A nanobody against a DUF2442 domain-containing protein

The nanobody covers a largely helical surface on a DUF2442 domain-containing protein from Bacteroidota, where aromatic and aliphatic side chains adjoin an acidic loop.

The target sequence is: MFPKITTAIPKPDYKLEIEFDNKIWKEFSVLPYLNYPVFQPLKDTSFFNKIIVKYDTVVWGKEEIIDFDPFTLWTESTEISKKSATT

The starting nanobody is: QVQLVESGGGVVQPGRSLRLSCAASGFIDTILIMGWYRQAPGKQRELVASISVPSGITNYADSVKGRFTISRDNSKNTMYLQMNSLKPEDTAVYYCATLGYSGRTTRRYEHWGQGTQVTVSS

Computed backbone of the complex, before any changes:
Amino acid sequence: MFPKITTAIPKPDYKLEIEFDNKIWKEFSVLPYLNYPVFQPLKDTSFFNKIIVKYDTVVWGKEEIIDFDPFTLWTESTEISKKSATT
Amino acid sequence: QVQLVESGGGVVQPGRSLRLSCAASGFIDTILIMGWYRQAPGKQRELVASISVPSGITNYADSVKGRFTISRDNSKNTMYLQMNSLKPEDTAVYYCATLGYSGRTTRRYEHWGQGTQVTVSS
């Protein structure tokens, strides 16, 4: 059993900052996945930035056909220190 | 769509090693995760090790860390599990499994092999 996603923030260089329900923030790289045809729409940064948290994962597109396996998001990301939002 | 064939199981004494292989065929370009699961009699199936095809990142159950190594040979679409320092509690049916997508969506589909028996006993 692993923590579920509560927040996802798109960042430069095809990175996601993800908050899990245990309050840990992790960074996930989408870059390795961009070599696969089904993920190639994410190369468009305007599209990449329109991320939605849904179904315990992240989704993109009007038909929600691009997403990631929740286990992948947890296991392949690295913990980060999220600076307080003072700005 | 994806066919998985395991091999390398057998009966070994404690402390010995085995190497499991999983050959994937079919629509293998859609595989995102490859992994090994095991199920002992009367127990739930558990994840042993996994490897991400796109990133190469591996994950291990705590019970096998330092003893088991998962790897992948891209040229043969084969995944391996090197099992060192085997213990009687490692006795189980080991399944190769994959998670991937089908068609033009990232909807995930899982595929499983038939399993290979590993028995560790004196």

All structures and binding effects here are computed and would need confirming by experiment. Numbering runs sequentially along each chain, without an antibody scheme.

Initially, the binder's CDR1 lies against target Tyr33, Tyr36 and Phe39, its CDR2 spans target Pro32 to Glu76, and its CDR3 meets target Val38 and the loop around Asp67. Each candidate carries substitutions in the reference, meaning the best binder so far.

Once L32Y, S52Y and T106L are made, the binder is predicted to grip far more loosely than the starting reference. No reliable pose emerges. In the reference, binder Ser52 hydrogen-bonds to target Tyr33 and Glu76, and binder Thr106 to target Ile65 and Asp67. Tyrosine may crowd the first site and leucine lacks a hydroxyl for the second, but their effects cannot be separated from L32Y.

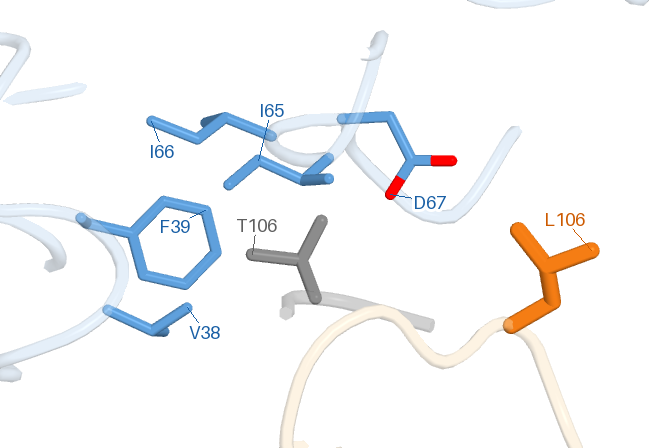
T106L is overlaid on the reference pose near target Val38, Ile65 and Asp67, with the old side chain gray, the new orange and target residues blue. Only one of the repeated predictions is pictured each time, with dashes for its possible hydrogen bonds; some don't hold up in repeat predictions, and the text doesn't count them.

For L32M, T105M and R108N, predicted affinity falls below the reference. Binder Met32 keeps leucine's aromatic neighbours, but in CDR3, Asn108 gives up the salt bridge to target Asp67, Met105 only grazes the target, and Thr106 loses its hydrogen bonds to target Ile65. A loosened CDR3 seems the likelier cost.

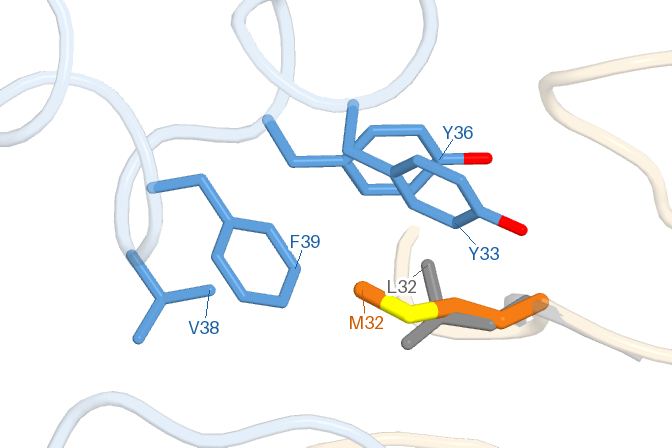
L32M is shown among target Tyr33, Tyr36, Val38 and Phe39.

With V53L, I57Q and N59D in CDR2, affinity is expected to be much lower. Binder Ile57 and Asn59 normally rest against target Glu76 and Thr75. The candidate cannot be placed with confidence, so repulsion between the new aspartate and target Glu76 is only a possibility.

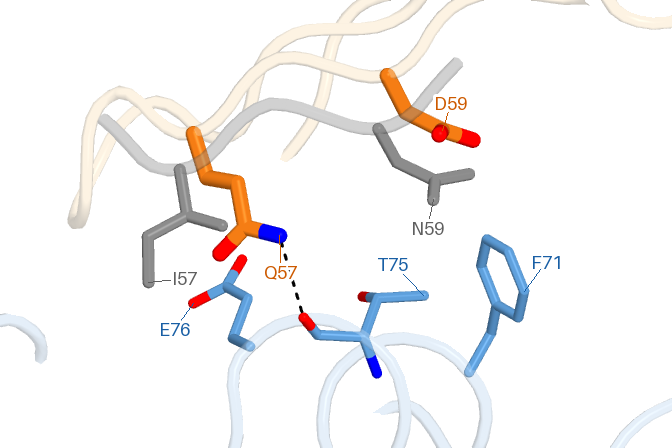
I57Q and N59D appear beside target Phe71, Thr75 and Glu76.

The affinity of the I33R, T106W and Y109E candidate is estimated to be higher, and it becomes the reference. In CDR1, Ile33 hardly reached the target, whereas Arg33 forms a salt bridge with target Asp69, hydrogen-bonds to Thr72 and lies against Phe71. Binder Trp106 trades threonine's hydrogen bonds for broad nonpolar contact with target Pro37, Val38 and Ile65, while binder Thr105 lets go of that isoleucine. Binder position 109 makes no lasting contact either way. Both the charge pairing and the new packing plausibly help.

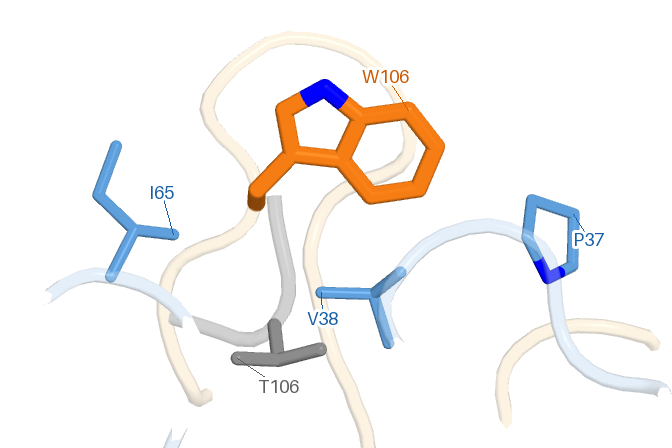
T106W is shown by target Pro37, Val38 and Ile65, with the old binder overlaid on the new pose.

After R33Y and L99Y, modelled binding deteriorates sharply, leaving no dependable pose. Binder Arg33 and CDR3 Leu99 both meet target Asp69 in the reference, so these substitutions remove a countercharge and may also crowd the aspartate.

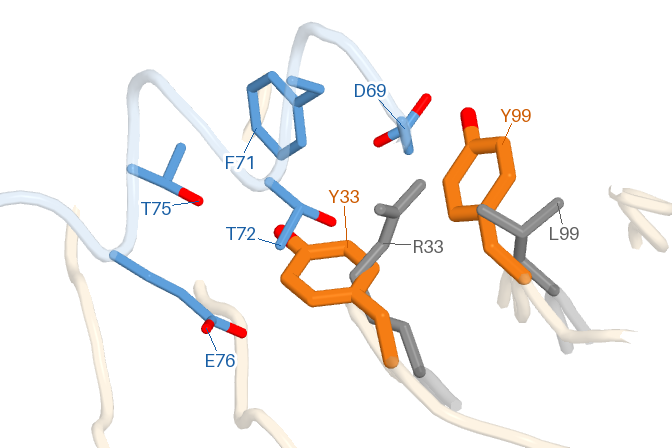
R33Y and L99Y are drawn with target Asp69, Phe71 and Thr72.

Compared with the reference, S55L, W106Y and R108Y produce much looser predicted binding. Binder Leu55 cannot keep serine's hydrogen bond to target Glu76, binder Tyr106 loses target Pro37, and binder Tyr108 forfeits the salt bridge to target Asp67. Binder Arg33 and Ser52 also lose hydrogen bonds. Both tyrosines make backbone hydrogen bonds with target Asp67, apparently too little compensation.

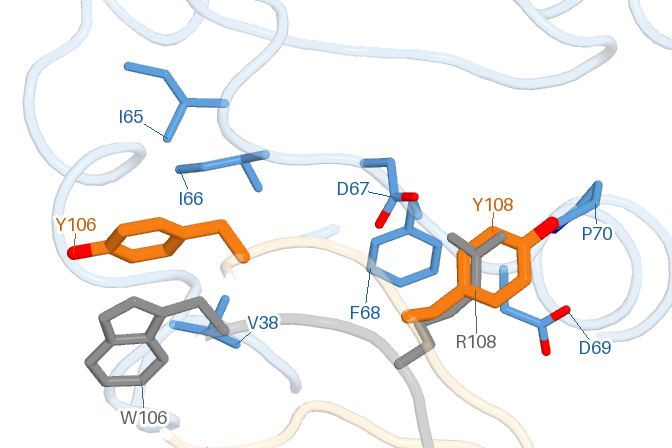
R108Y and W106Y appear with target Val38 and the stretch from Ile65 to Pro70.

Once T30G and S55T are made, the binder is predicted to grip more tightly, and both are carried forward. Binder Thr55 retains serine's contact with target Pro32 and its hydrogen bond to Glu76. Next to the new glycine, binder Ile31 gains a backbone hydrogen bond to target Tyr36, and elsewhere binder Asn59 reaches target Phe71. Glycine's flexibility may let CDR1 settle, though neither substitution is tested alone.

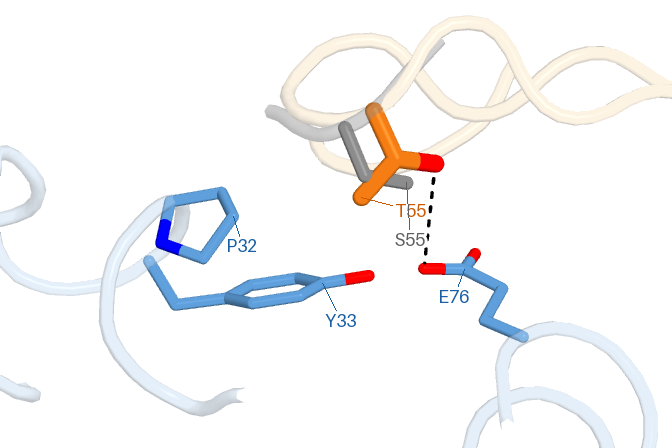
S55T is shown beside target Pro32, Tyr33 and Glu76.

For I31M and E110I, computed affinity increases, making this the new reference. Binder Met31 keeps the backbone hydrogen bond to target Tyr36, and CDR3 position 110 has no stable target contact before or after. Binder Arg108, however, gains a hydrogen bond to the backbone of target Asp67 and contact with Phe68. The benefit may be indirect, since the substituted residues' own contacts do not explain it.

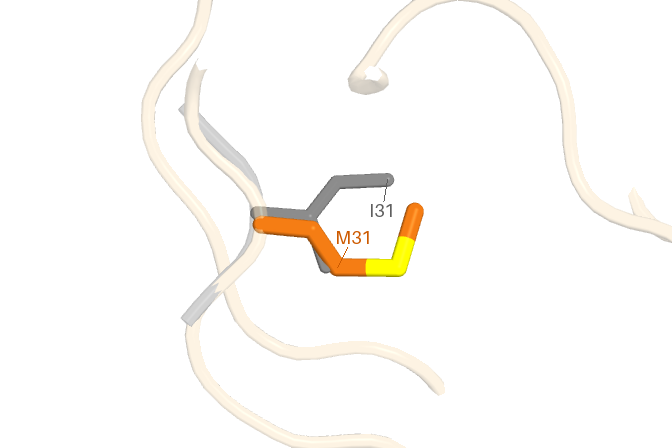
I31M is shown with no target residue near enough to draw.

With D29F, L99R and W106T in the sequence, affinity is expected to be far lower, and the pose is unresolved. Binder Asp29 only skimmed target Tyr36. Returning to threonine removes the large ring that covered target Pro37, Val38 and Ile65, while arginine at binder position 99 might crowd or repel the binder's own Arg33.

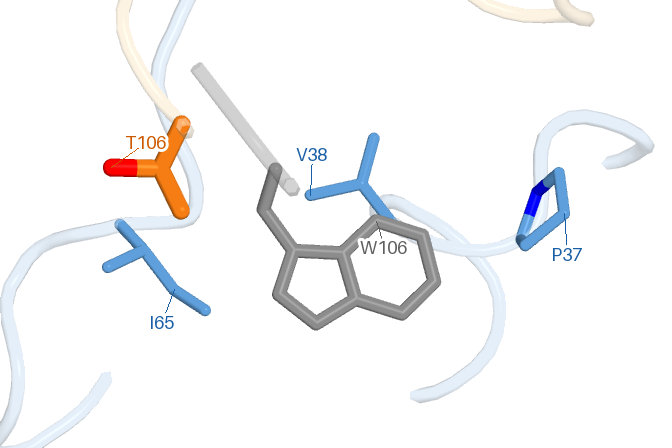
W106T is overlaid on the reference pose beside target Pro37, Val38 and Ile65.

The affinity of the G30P and S52F candidate is estimated to be far below the reference, with no trustworthy placement. Proline restricts the CDR1 backbone, and phenylalanine cannot supply the hydrogen bonds from binder Ser52 to target Tyr33 and Glu76. Either could be responsible.

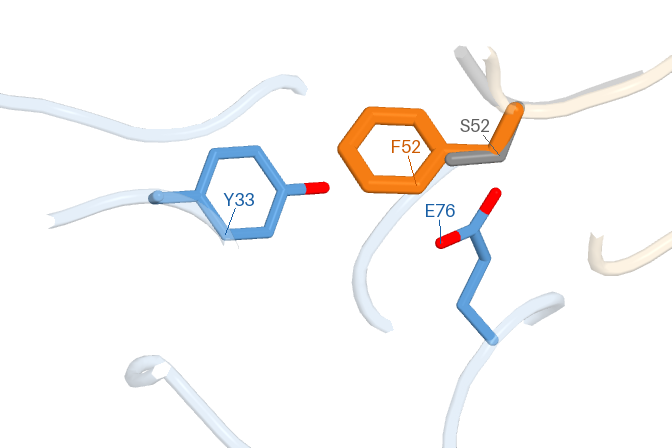
S52F is drawn with target Tyr33 and Glu76.

After R33Y and N59S, predicted binding weakens. The binder's new tyrosine still leans on target Phe71 but loses arginine's links to Asp69 and Thr72, and the shorter serine scarcely reaches target Phe71 and Thr75. Aromatic contact alone seems a poor exchange, although the serine may share the blame.

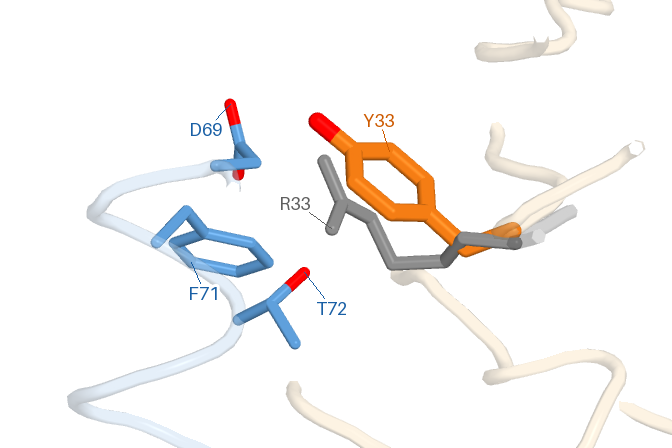
R33Y appears beside target Asp69, Phe71 and Thr72.

Against the reference, R33F and I57Y produce much looser modelled binding. Binder Phe33 merely brushes arginine's former partners, while binder Tyr57 maintains contact with target Glu76. Hydrogen bonds from binder Ser52 to target Tyr33 and from binder Arg108 to the target Asp67 backbone also disappear, suggesting that the disturbance spreads beyond the lost salt bridge.

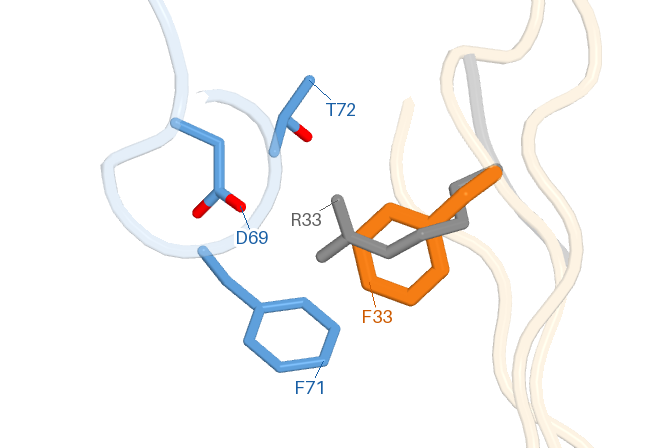
R33F is shown with target Asp69, Phe71 and Thr72.

Once D29L and Y101V are made, the binder is predicted to hold the target far more loosely. In CDR3, Tyr101 covered target Val38 and Phe39, whereas valine only grazes target Asp67; binder Leu29 finds no steady partner. The pose shifts, and binder Ser52 and Arg108 lose contacts, so the tyrosine ring may help set the binder's orientation.

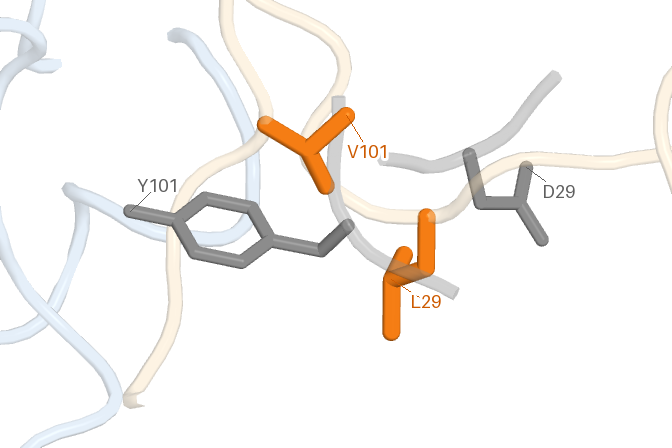
Y101V and D29L are shown with the old binder overlaid on the new pose and no target residue near enough to draw.

For L32T, T55N and L99W, computed affinity decreases. Binder Thr32 and Asn55 preserve their predecessors' contacts, but Trp99 loses leucine's contact with target Asp69. Binder Tyr101 gains hydrogen bonds to target Asp67 as binder Arg108 loses its bond to that residue's backbone. The bulky tryptophan may be rearranging CDR3.

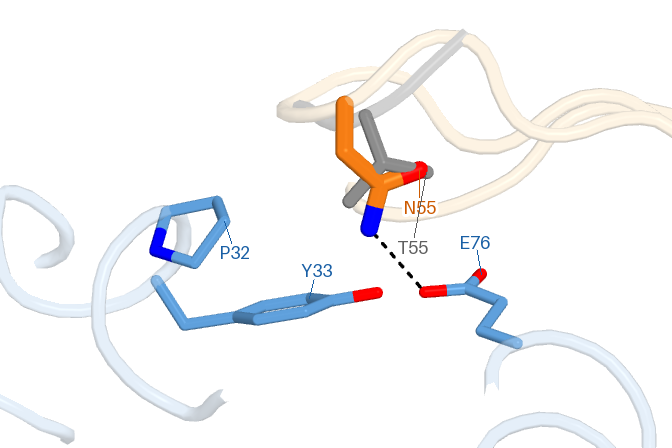
T55N appears near target Pro32, Tyr33 and Glu76.

With G30A, R33Y and S50D in place, affinity is expected to be much lower, and no convincing pose is found. Binder Ser50, in CDR2, lay at the fringe of target Phe71. Adding an acid there while removing binder Arg33 probably suits this acidic surface poorly, and alanine may reduce CDR1's freedom.

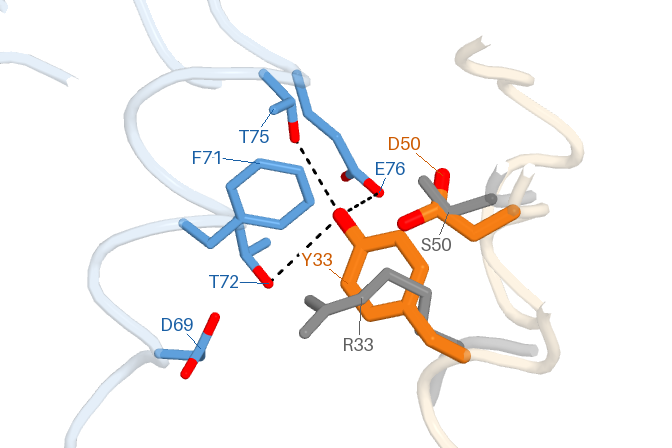
R33Y and S50D are drawn with target Asp69, Phe71, Thr72 and Glu76.

After M31F, S52R and Y101F, modelled binding deteriorates greatly, and the binder's placement is uncertain. Arginine might seem a natural partner for target Glu76, but it may not fit where binder Ser52 sits. That agrees with the tyrosine and phenylalanine candidates at this position, although each carries other substitutions too.

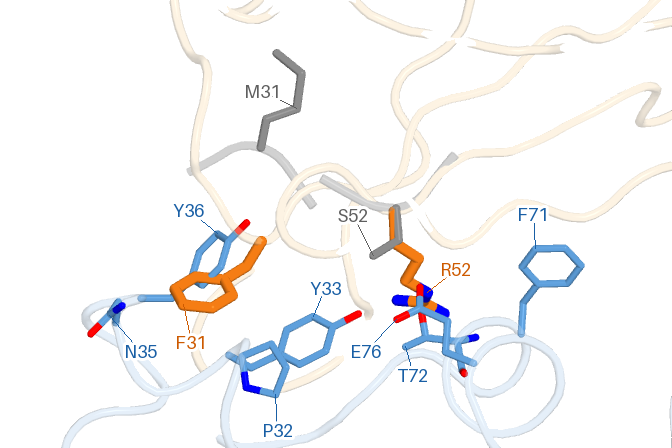
S52R and M31F are overlaid on the reference pose near target Tyr33, Tyr36 and Glu76.

The best design carries T30G, I31M, I33R, S55T, T106W, Y109E and E110I. It is predicted to bind far better than the start, with a confidently modelled interface.

Its sequence is: QVQLVESGGGVVQPGRSLRLSCAASGFIDGMLRMGWYRQAPGKQRELVASISVPTGITNYADSVKGRFTISRDNSKNTMYLQMNSLKPEDTAVYYCATLGYSGRTWRREIHWGQGTQVTVSS

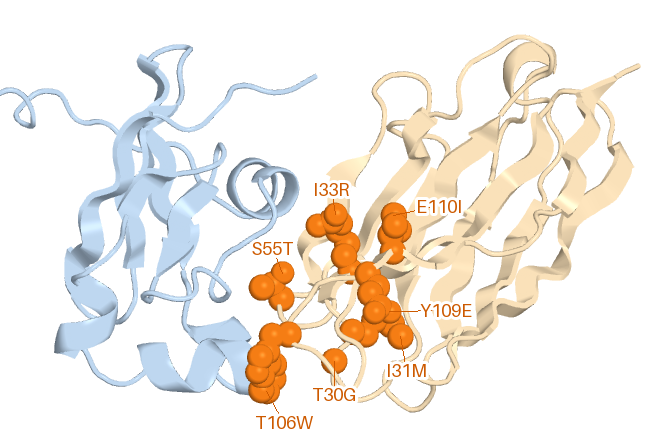
The final complex shows the target in pale blue and the binder in pale orange, with substituted side chains as orange spheres.

The predictions favor a binder that answers the target's acidic loop with arginines, at binder position 33 for target Asp69 and at 108 for target Asp67. Over the nonpolar patch around target Val38 they favor large rings, binder Tyr101 and Trp106, while binder Leu32 and Pro54 cover the target's tyrosines. Near target Glu76 they favor small hydroxyl side chains, binder Ser52 and Thr55, and glycine at binder position 30 may help the CDR1 backbone reach target Tyr36. Because substitutions always come in groups, these preferences are inferences, but the predictions argue against replacing either arginine, adding bulk at binder positions 52 or 99, shrinking the CDR3 rings, or putting acids into CDR2.